# Side-chain replacements at a nanobody interface with ClpS

The target is the bacterial ATP-dependent Clp protease adapter protein ClpS.

Target sequence: MDRKKTPYMAKPLADDETREKDRLAPLYWVVMHNDPVTTMDFVVNIIMKVFSIDYNDAVDIMYNIHNDGLEYITLMPLERAEMKVEQVHLAARRLNYPLTCTIEPEQA

Starting nanobody, numbered sequentially along the chain: QLQLVESGGGLVQAGGSLRLSCTASGSPGIMGWFRQGPGKEREFVAVIIWSDGDKYYVDSVKGRFTISRDNAKNTLYLQMNSLKSEDTAVYYCAANGKTSLREKYWGKGTRVTVSS

A model of the two together, with the target as the first chain:
């Protein structure tokens, strides 16, 4: 069994579709992923700066990313999540770090 | 592990008000309210992000419901004004772990019935 669910499409229908779905989730998770290049200090600082999380909590979240491969950072509406993710990616790429955030809908 | 205790549900006439409370046994990362109406799926109502105090609501309650918190008591409130029959549901308090936000905890729920 290769996968449990249908694989994700490489190109979703988001921006090319003018149809808005009645059941789009109101809130989305921002998820931060581990990688072997981005430093722990950078991860802590970006969590604090972009997401307004205090130092001790940001350190704990960073260790969870390192140990578990990812952690959920915060919850917000889709457009705000997209802006925050773009902020993270821009800051990381200026230092040639591959740090990546993804966005997923909150399920009840 | 967080324990959540809700109170404040009851029977109210349309146009009336209720205030729900939820006390957590420790500091959460996120706390909020969900509801499940008869024959419906559970749906998001409102949430506070504990780190920055940002609040979000489902569109159908904006302007009528206000979420708030008392940090000293680890207590979440939902002030429900201008209640409609469609607000009839079991209301659940929910919280996510402080730094392990994948961990989600639920209260037992409190019933709100809005009569005509």
């Amino acid at each position: 069994m290769d996968r449990k669910k249908t694989p994700y499409m490489a190109k979703p229908l988001a921006d090319d579709e003018t149809r808005e779905k009645d059941r789009l989730a109101p809130l989305y998770w921002v998820v931060m992923h581990n990688d072997p290049v981005t430093t722990m200090d950078f991860v802590v600082n970006i969590i604090m700066k972009v997401f307004s999380i205090d130092y001790n909590d940001a350190v704990d979240i960073m260790y969870n990313i390192h140990n578990d491969g990812l952690e959920y950072i915060t919850l917000m509406p889709l457009e705000r999540a997209e802006m925050k993710v773009e902020q993270v990616h821009l800051a990381a790429r200026r230092l040639n770090y591959p740090l990546t955030c993804t966005i997923e809908p909150e399920q009840a | 592990q967080l324990q959540l205790v809700e109170s404040g549900g009851g029977l109210v006439q349309a146009g009336g008000s209720l205030r729900l409370s939820c006390t957590a046994s420790g500091s959460p990362g996120i706390m909020g309210w969900f509801r499940q109406g008869p024959g419906k799926e559970r749906e998001f109502v409102a949430v506070i992000i504990w780190s920055d105090g940002d609040k979000y609501y489902v569109d159908s309650v904006k302007g009528r419901f206000t979420i708030s918190r008392d940090n000293a008591k680890n207590t979440l409130y939902l002030q429900m004004n201008s209640l409609k029959s469609e607000d009839t549901a079991v209301y659940y308090c929910a919280a996510n772990g402080k730094t392990s936000l994948r961990e989600k905890y639920w209260g037992k729920g409190t019933r709100v019935t809005v009569s005509s």

All structures and effects on binding are a prediction model's estimates, presumably reasonable but never measured.

## The CDR3 loop and the patch around target Arg80

The first candidate carries T99P and L101A in the binder's CDR3 loop and greatly underperforms the starting design in silico. Originally, Thr99 rests against target Asp57, Asp60 and Ile61 and hydrogen-bonds through its backbone to target Asn64, while Leu101 lies against target Trp29 and Tyr72. The candidate cannot be placed reliably. Proline's backbone constraint and alanine's smaller nonpolar surface are both plausible causes.

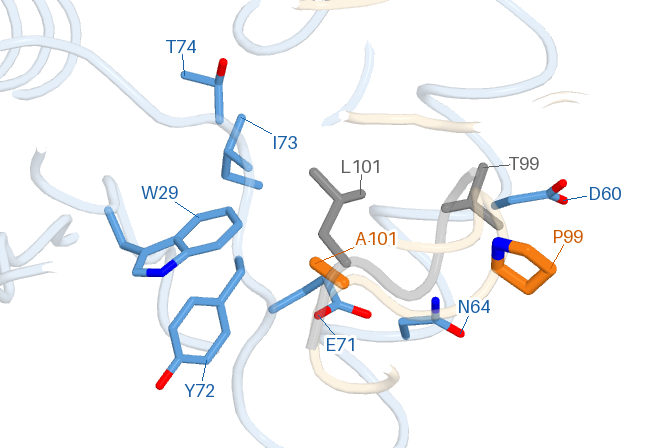
T99P and L101A are overlaid on the earlier pose near target Trp29, Asn64 and Tyr72, with old side chains gray, new ones orange and target residues blue. Dashes in these pictures mark polar contacts in a single prediction; the description keeps to bonds found in a majority of the models.

With I30P, D54Y and Y56F, the model finds binding far less likely. In the baseline, still the starting design, binder Ile30 touches target Trp29, and binder Asp54 forms a salt bridge with target Arg80. Binder Tyr56 hydrogen-bonds to that arginine while covering target Leu27, Met76 and Pro77. No dependable complex emerges, perhaps because Arg80 loses its polar partners.

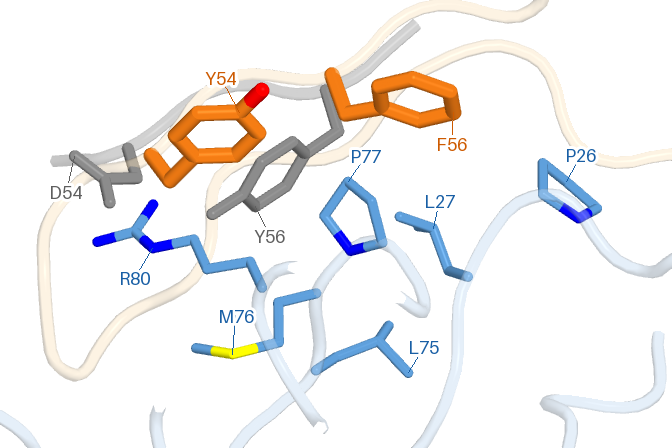
Y56F and D54Y are overlaid on the earlier pose beside target Leu27, Met76 and Arg80.

Pairing I49L with Y56L also underperforms by a wide margin in silico, leaving the binder's position uncertain. Binder Ile49 ordinarily meets target Leu75. Leucine keeps both sites hydrophobic, but it changes the branching at 49 and lacks the ring and hydroxyl at 56, so hydrophobicity alone seems insufficient.

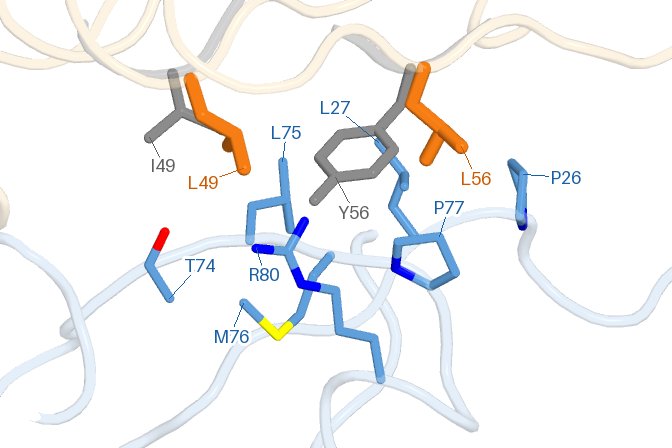
Y56L and I49L appear on the earlier pose with target Leu27, Leu75 and Arg80.

A candidate combining Y56F, K98Y and S100Q is much less likely to bind, by the model. It gives up the hydroxyl directed at target Arg80 and binder Lys98's salt bridge to target Asp57, and lengthens the side chain bonded to target Asn64. Without a credible pose, these effects cannot be separated.

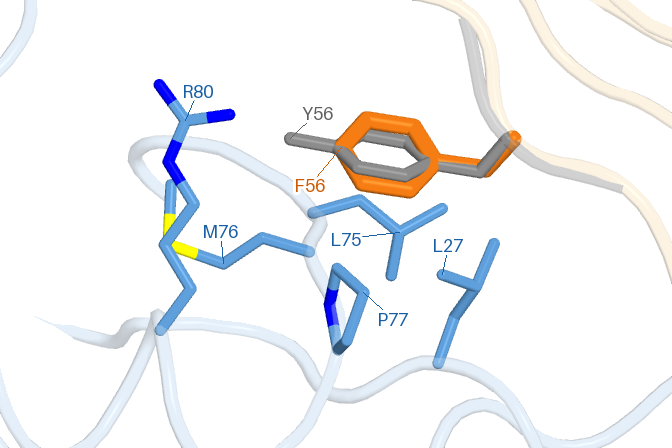
Y56F is superimposed on the earlier pose near target Met76, Pro77 and Arg80.

## Target Trp29, Glu106 and the neighboring helix

The replacements N96Y and K98R outperform the baseline in silico and are carried forward. Like the asparagine before it, binder Tyr96 lies against target Trp29, but it also reaches target Glu106 with a hydrogen bond. Binder Arg98 preserves the salt bridge to target Asp57. Elsewhere, binder Lys104 gains a bond to the target's Gln107 backbone, and binder Arg102 leaves target Leu70. Tyrosine's ring and polar tip plausibly suit this mixed surface, although neither replacement is tested alone.

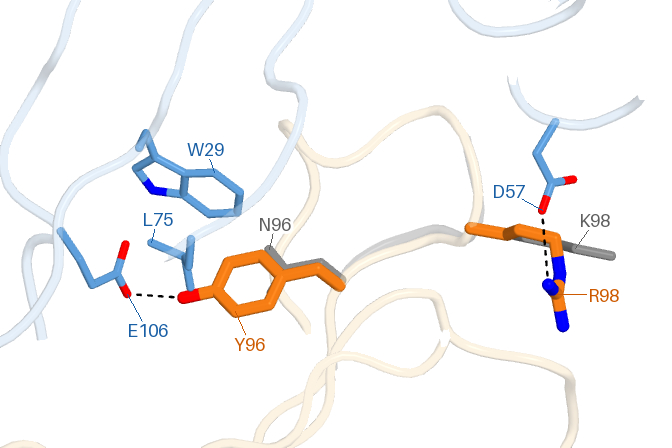
N96Y and K98R are shown with target Trp29, Asp57 and Glu106.

On this new baseline, T99L, L101I and K104P make binding far less likely in the model, and no reliable arrangement is found. Proline cannot reproduce binder Lys104's salt bridge to target Glu106 or its bond to Gln107. Isoleucine at 101 may also fit less well against target Trp29 and Tyr72.

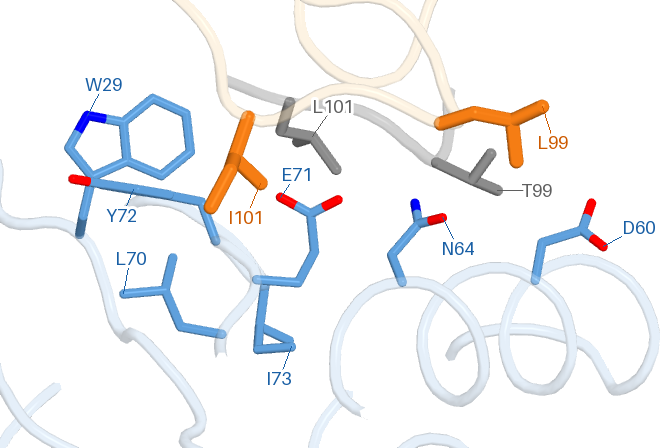
T99L and L101I are overlaid on the earlier pose near target Trp29, Asn64 and Tyr72.

The candidate bearing Y96E and T99S underperforms severely in silico and has no trustworthy placement. Glutamate replaces the ring on target Trp29 and would put a negative charge near target Glu106, probably an unfavorable pairing. Serine also drops the methyl group of binder Thr99, a residue lying against the target helix.

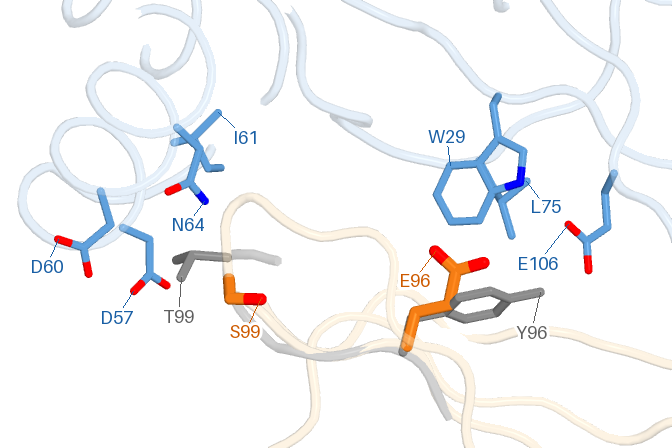
T99S and Y96E appear on the earlier pose with target Trp29, Ile61 and Glu106.

Together, G29R, G97S and K104R are more likely to bind, by the model, and this candidate becomes the baseline. Where glycine made no lasting contact, binder Arg29 leans on target Ile61 and hydrogen-bonds to the target's Ile73 backbone. Binder Arg104 keeps lysine's partners, and position 97 remains unengaged. Binder Thr99 loses its helix packing, while binder Leu101 reaches target Ile73 and binder Arg42 regains a hydrogen bond to the target's Ala108 backbone. The added reach at 29 is a plausible but unisolated contributor.

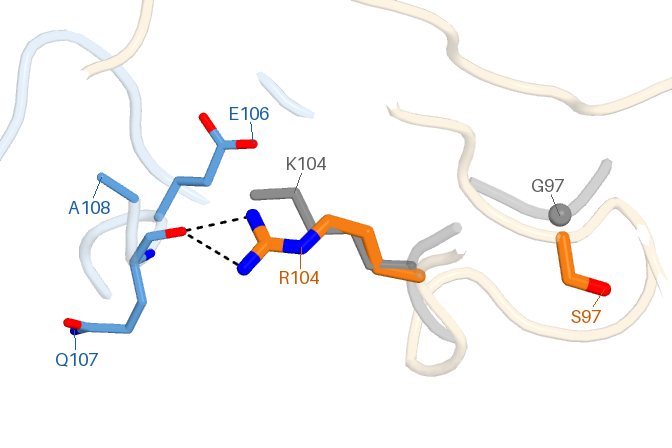
K104R and G97S are shown with target Glu106, Gln107 and Ala108.

Introducing P28T, W50R and Y96R yields a candidate that underperforms in silico. Position 28 stays out of steady contact, whereas binder Arg50 and Arg96 form new salt bridges with target Asp57 and Glu106, respectively. However, binder Phe34 and Arg42 lose their hold on target Ala108, and binder Thr99 loses its backbone bond to target Asn64. Extra charge pairs apparently do not compensate.

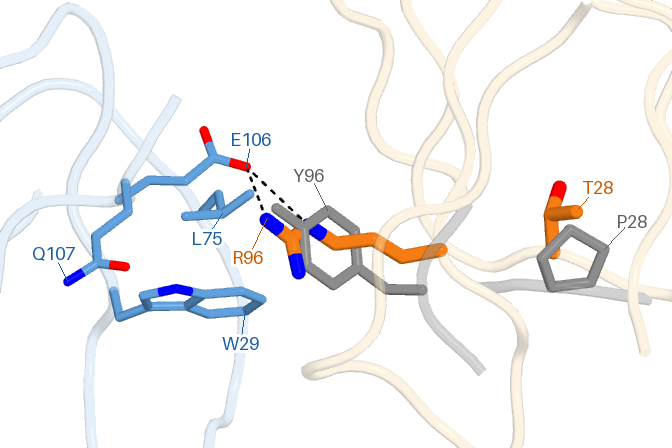
Y96R and P28T are drawn with target Trp29, Leu75 and Glu106.

The combination of P28A, W50L and T99L outperforms the baseline in silico and is retained. Positions 28 and 50 have no persistent target contact before or after, and binder Leu99 keeps the backbone bond to target Asn64. Binder Ile49 recovers its contact with target Leu75 as binder Leu101 leaves target Ile73. These small shifts do not explain the gain.

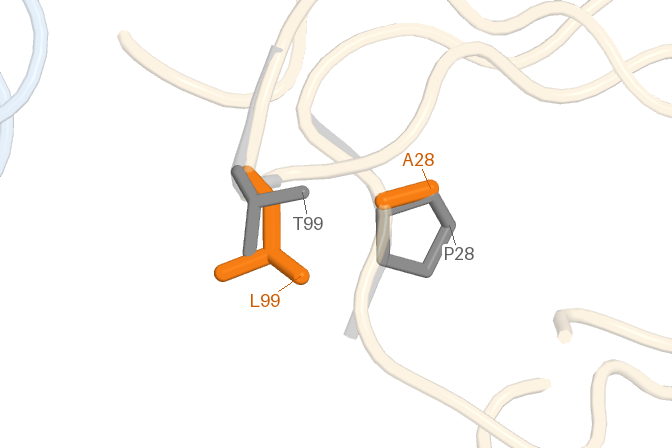
T99L and P28A are shown with no target residue near enough to draw.

## The target's strand surface and its margins

With I30L and D54P, the nanobody is far less likely to bind, by the model. Binder Leu30 touches target Trp29 and Leu75 just as isoleucine does, but Pro54 forfeits the salt bridge to target Arg80. Binder Val47 takes over from Ile49 on target Leu75, and binder Arg42 loses its bond to target Ala108. The missing charge or proline's rigidity may be responsible, though I30L cannot be excluded.

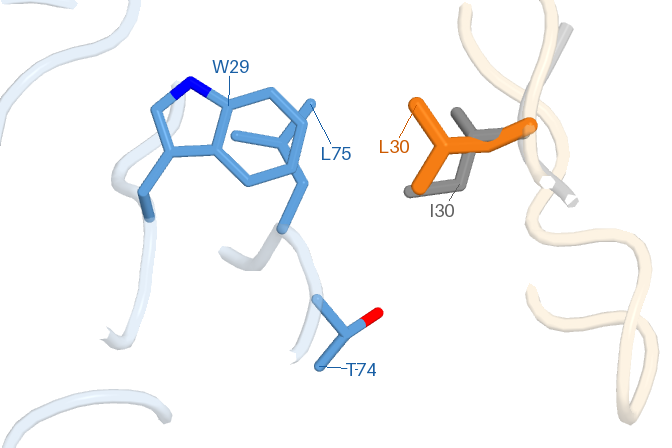
I30L is shown beside target Trp29, Thr74 and Leu75.

A candidate with R29F and D52L underperforms heavily in silico. Binder residue 29 moves from target Ile61 to Trp29, and binder Leu52 settles on target Phe51, which aspartate only grazed. The pose shifts, giving CDR3 new contacts with target Glu71 and Ile73 while the framework loses target Pro26 and Ala108. New hydrophobic contacts may thus draw the binder away from a better overall fit.

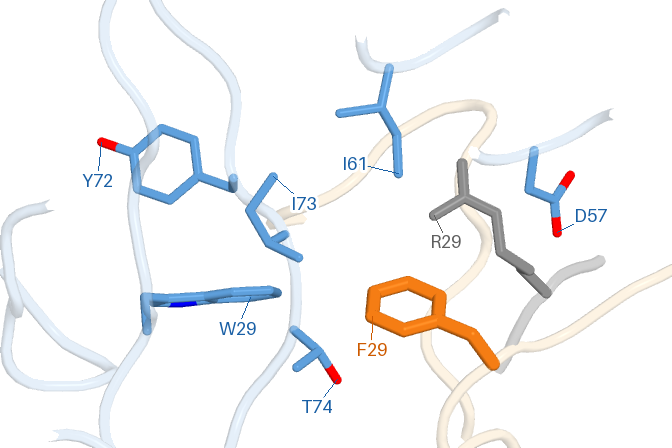
R29F is drawn among target Trp29, Ile61 and Ile73.

The model rates Y56R, L101I and R104K together as much less likely to bind and offers no convincing pose. Arginine at 56 would set a positive charge beside target Arg80, where tyrosine supplies a hydrogen bond. Repulsion is a reasonable suspicion, but the milder replacements also alter side chains facing target Trp29, Tyr72 and Glu106.

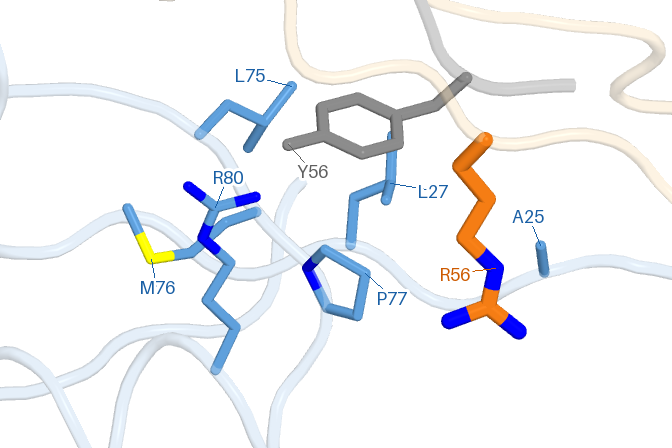
Y56R is shown with target Leu27, Pro77 and Arg80.

Combining S51F, Y56F and Y96N causes a large underperformance in silico. Binder Phe51 rests on target Ile53, which serine only brushed, and Phe56 keeps tyrosine's packing. Yet Phe56 cannot hydrogen-bond to target Arg80, and binder Asn96 touches target Trp29 without reaching Glu106. Bonds from binder Arg42 and Ser100 to target Ala108 and Glu71 also vanish. The result suggests that the tyrosine hydroxyls matter, without isolating either.

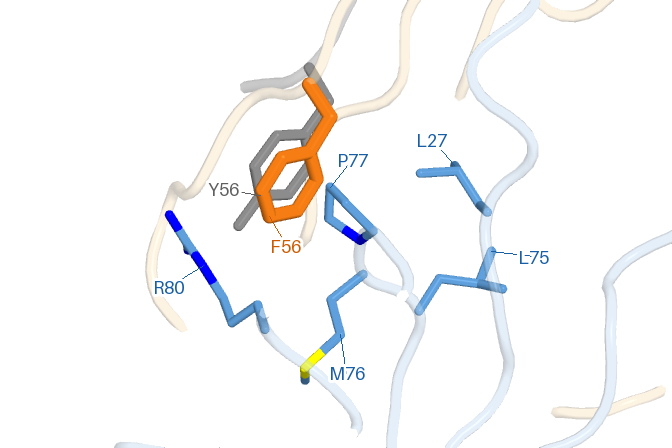
Y56F appears beside target Leu27, Met76, Pro77 and Arg80.

## The charged edges of the site

The candidate carrying V47I, R102S and R104M is, by the model, far less likely to bind. In the baseline, binder Val47 touches target Leu27, binder Arg102 pairs with target Asp68 and Glu71, and binder Arg104 pairs with target Glu106. No settled complex is predicted, plausibly because neutral side chains leave these acidic residues without their counter-charges.

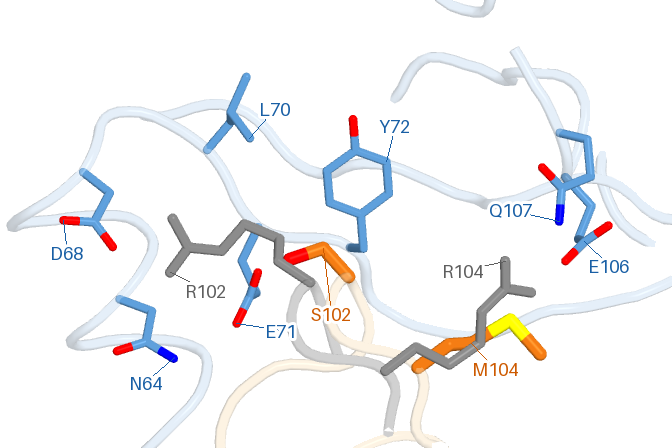
R102S and R104M are shown with target Asp68, Glu71 and Glu106.

With D54E, Y96T and L99T, the design greatly underperforms in silico. Binder Glu54 maintains the salt bridge to target Arg80, and Thr99 the backbone bond to target Asn64. Binder Thr96, however, scarcely reaches target Trp29 and makes no bond to Glu106, and binder Arg42 again releases target Ala108. Despite contacts gained elsewhere, the shortened residue 96 seems the likeliest cause.

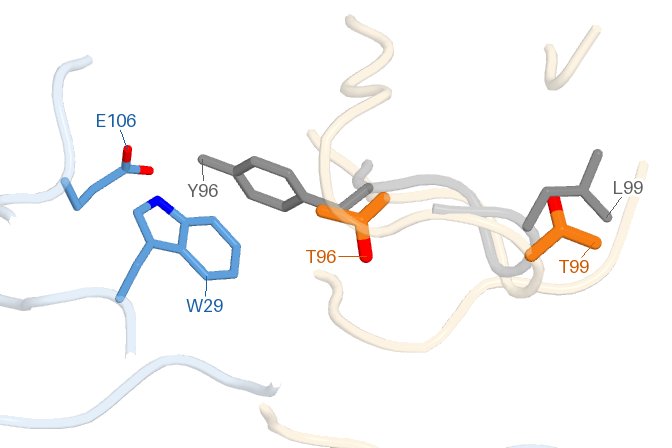
L99T and Y96T are drawn with target Trp29 and Glu106.

The replacements D54Y, Y56I and L101Y leave binding much less likely in the model, with no well-defined pose. They remove the carboxylate and hydroxyl that engage target Arg80, and tyrosine may be too bulky for binder Leu101's place against target Trp29 and Tyr72. The baseline is unchanged.

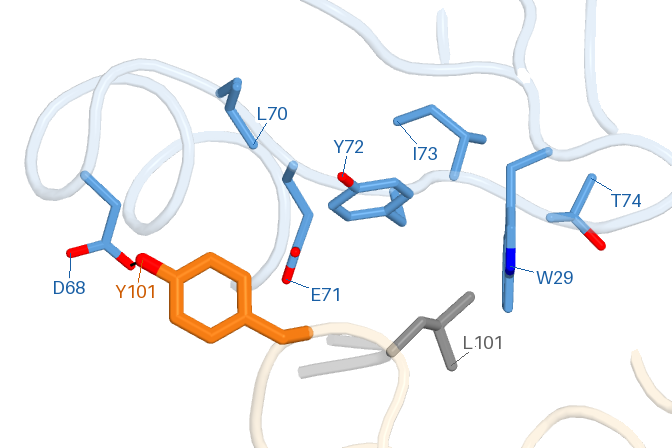
L101Y is shown among target Trp29, Glu71 and Tyr72.

## The interface as a whole

The best design is the candidate that added P28A, W50L and T99L to the previously retained N96Y, K98R, G29R, G97S and K104R. It far outperforms the starting nanobody in silico, and its interface is confidently predicted.

Final sequence: QLQLVESGGGLVQAGGSLRLSCTASGSARIMGWFRQGPGKEREFVAVIILSDGDKYYVDSVKGRFTISRDNAKNTLYLQMNSLKSEDTAVYYCAAYSRLSLRERYWGKGTRVTVSS

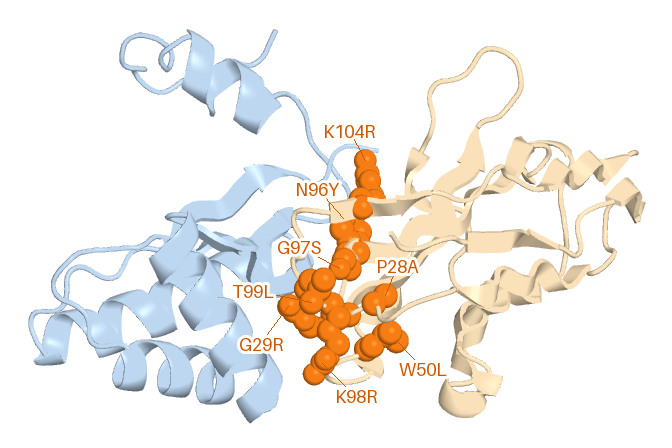
The final complex shows the target in pale blue and the binder in pale orange, with side chains that differ from the start as orange spheres.

The predictions favor a nonpolar center bordered by complementary charges, although every candidate changes several residues and individual roles remain inferences. At the center, binder Ile30, Ile49 and Leu101 supply aliphatic side chains for target Trp29, Tyr72 and Leu75. Binder Phe44 and Val47 cover target Leu27, while binder Phe34 and Arg42 hold target Ala108. Tyrosine is preferred at binder positions 56 and 96, where a ring packs and a hydroxyl reaches target Arg80 or Glu106, respectively.

Around this center, the model favors an acidic residue at binder position 54, facing target Arg80, and basic residues at 98, 102 and 104, facing target Asp57, the Asp68 and Glu71 pair, and Glu106. Binder Arg29 offers a long side chain to target Ile61, binder Ser100 a small polar one to target Glu71, and position 99 bonds through its backbone with either threonine or leucine.

The predictions discourage replacing either tyrosine, neutralizing the salt bridges, reshaping binder Leu101 or putting proline at contact positions. They also disfavor added charges or hydrophobic groups that come at the expense of existing framework contacts.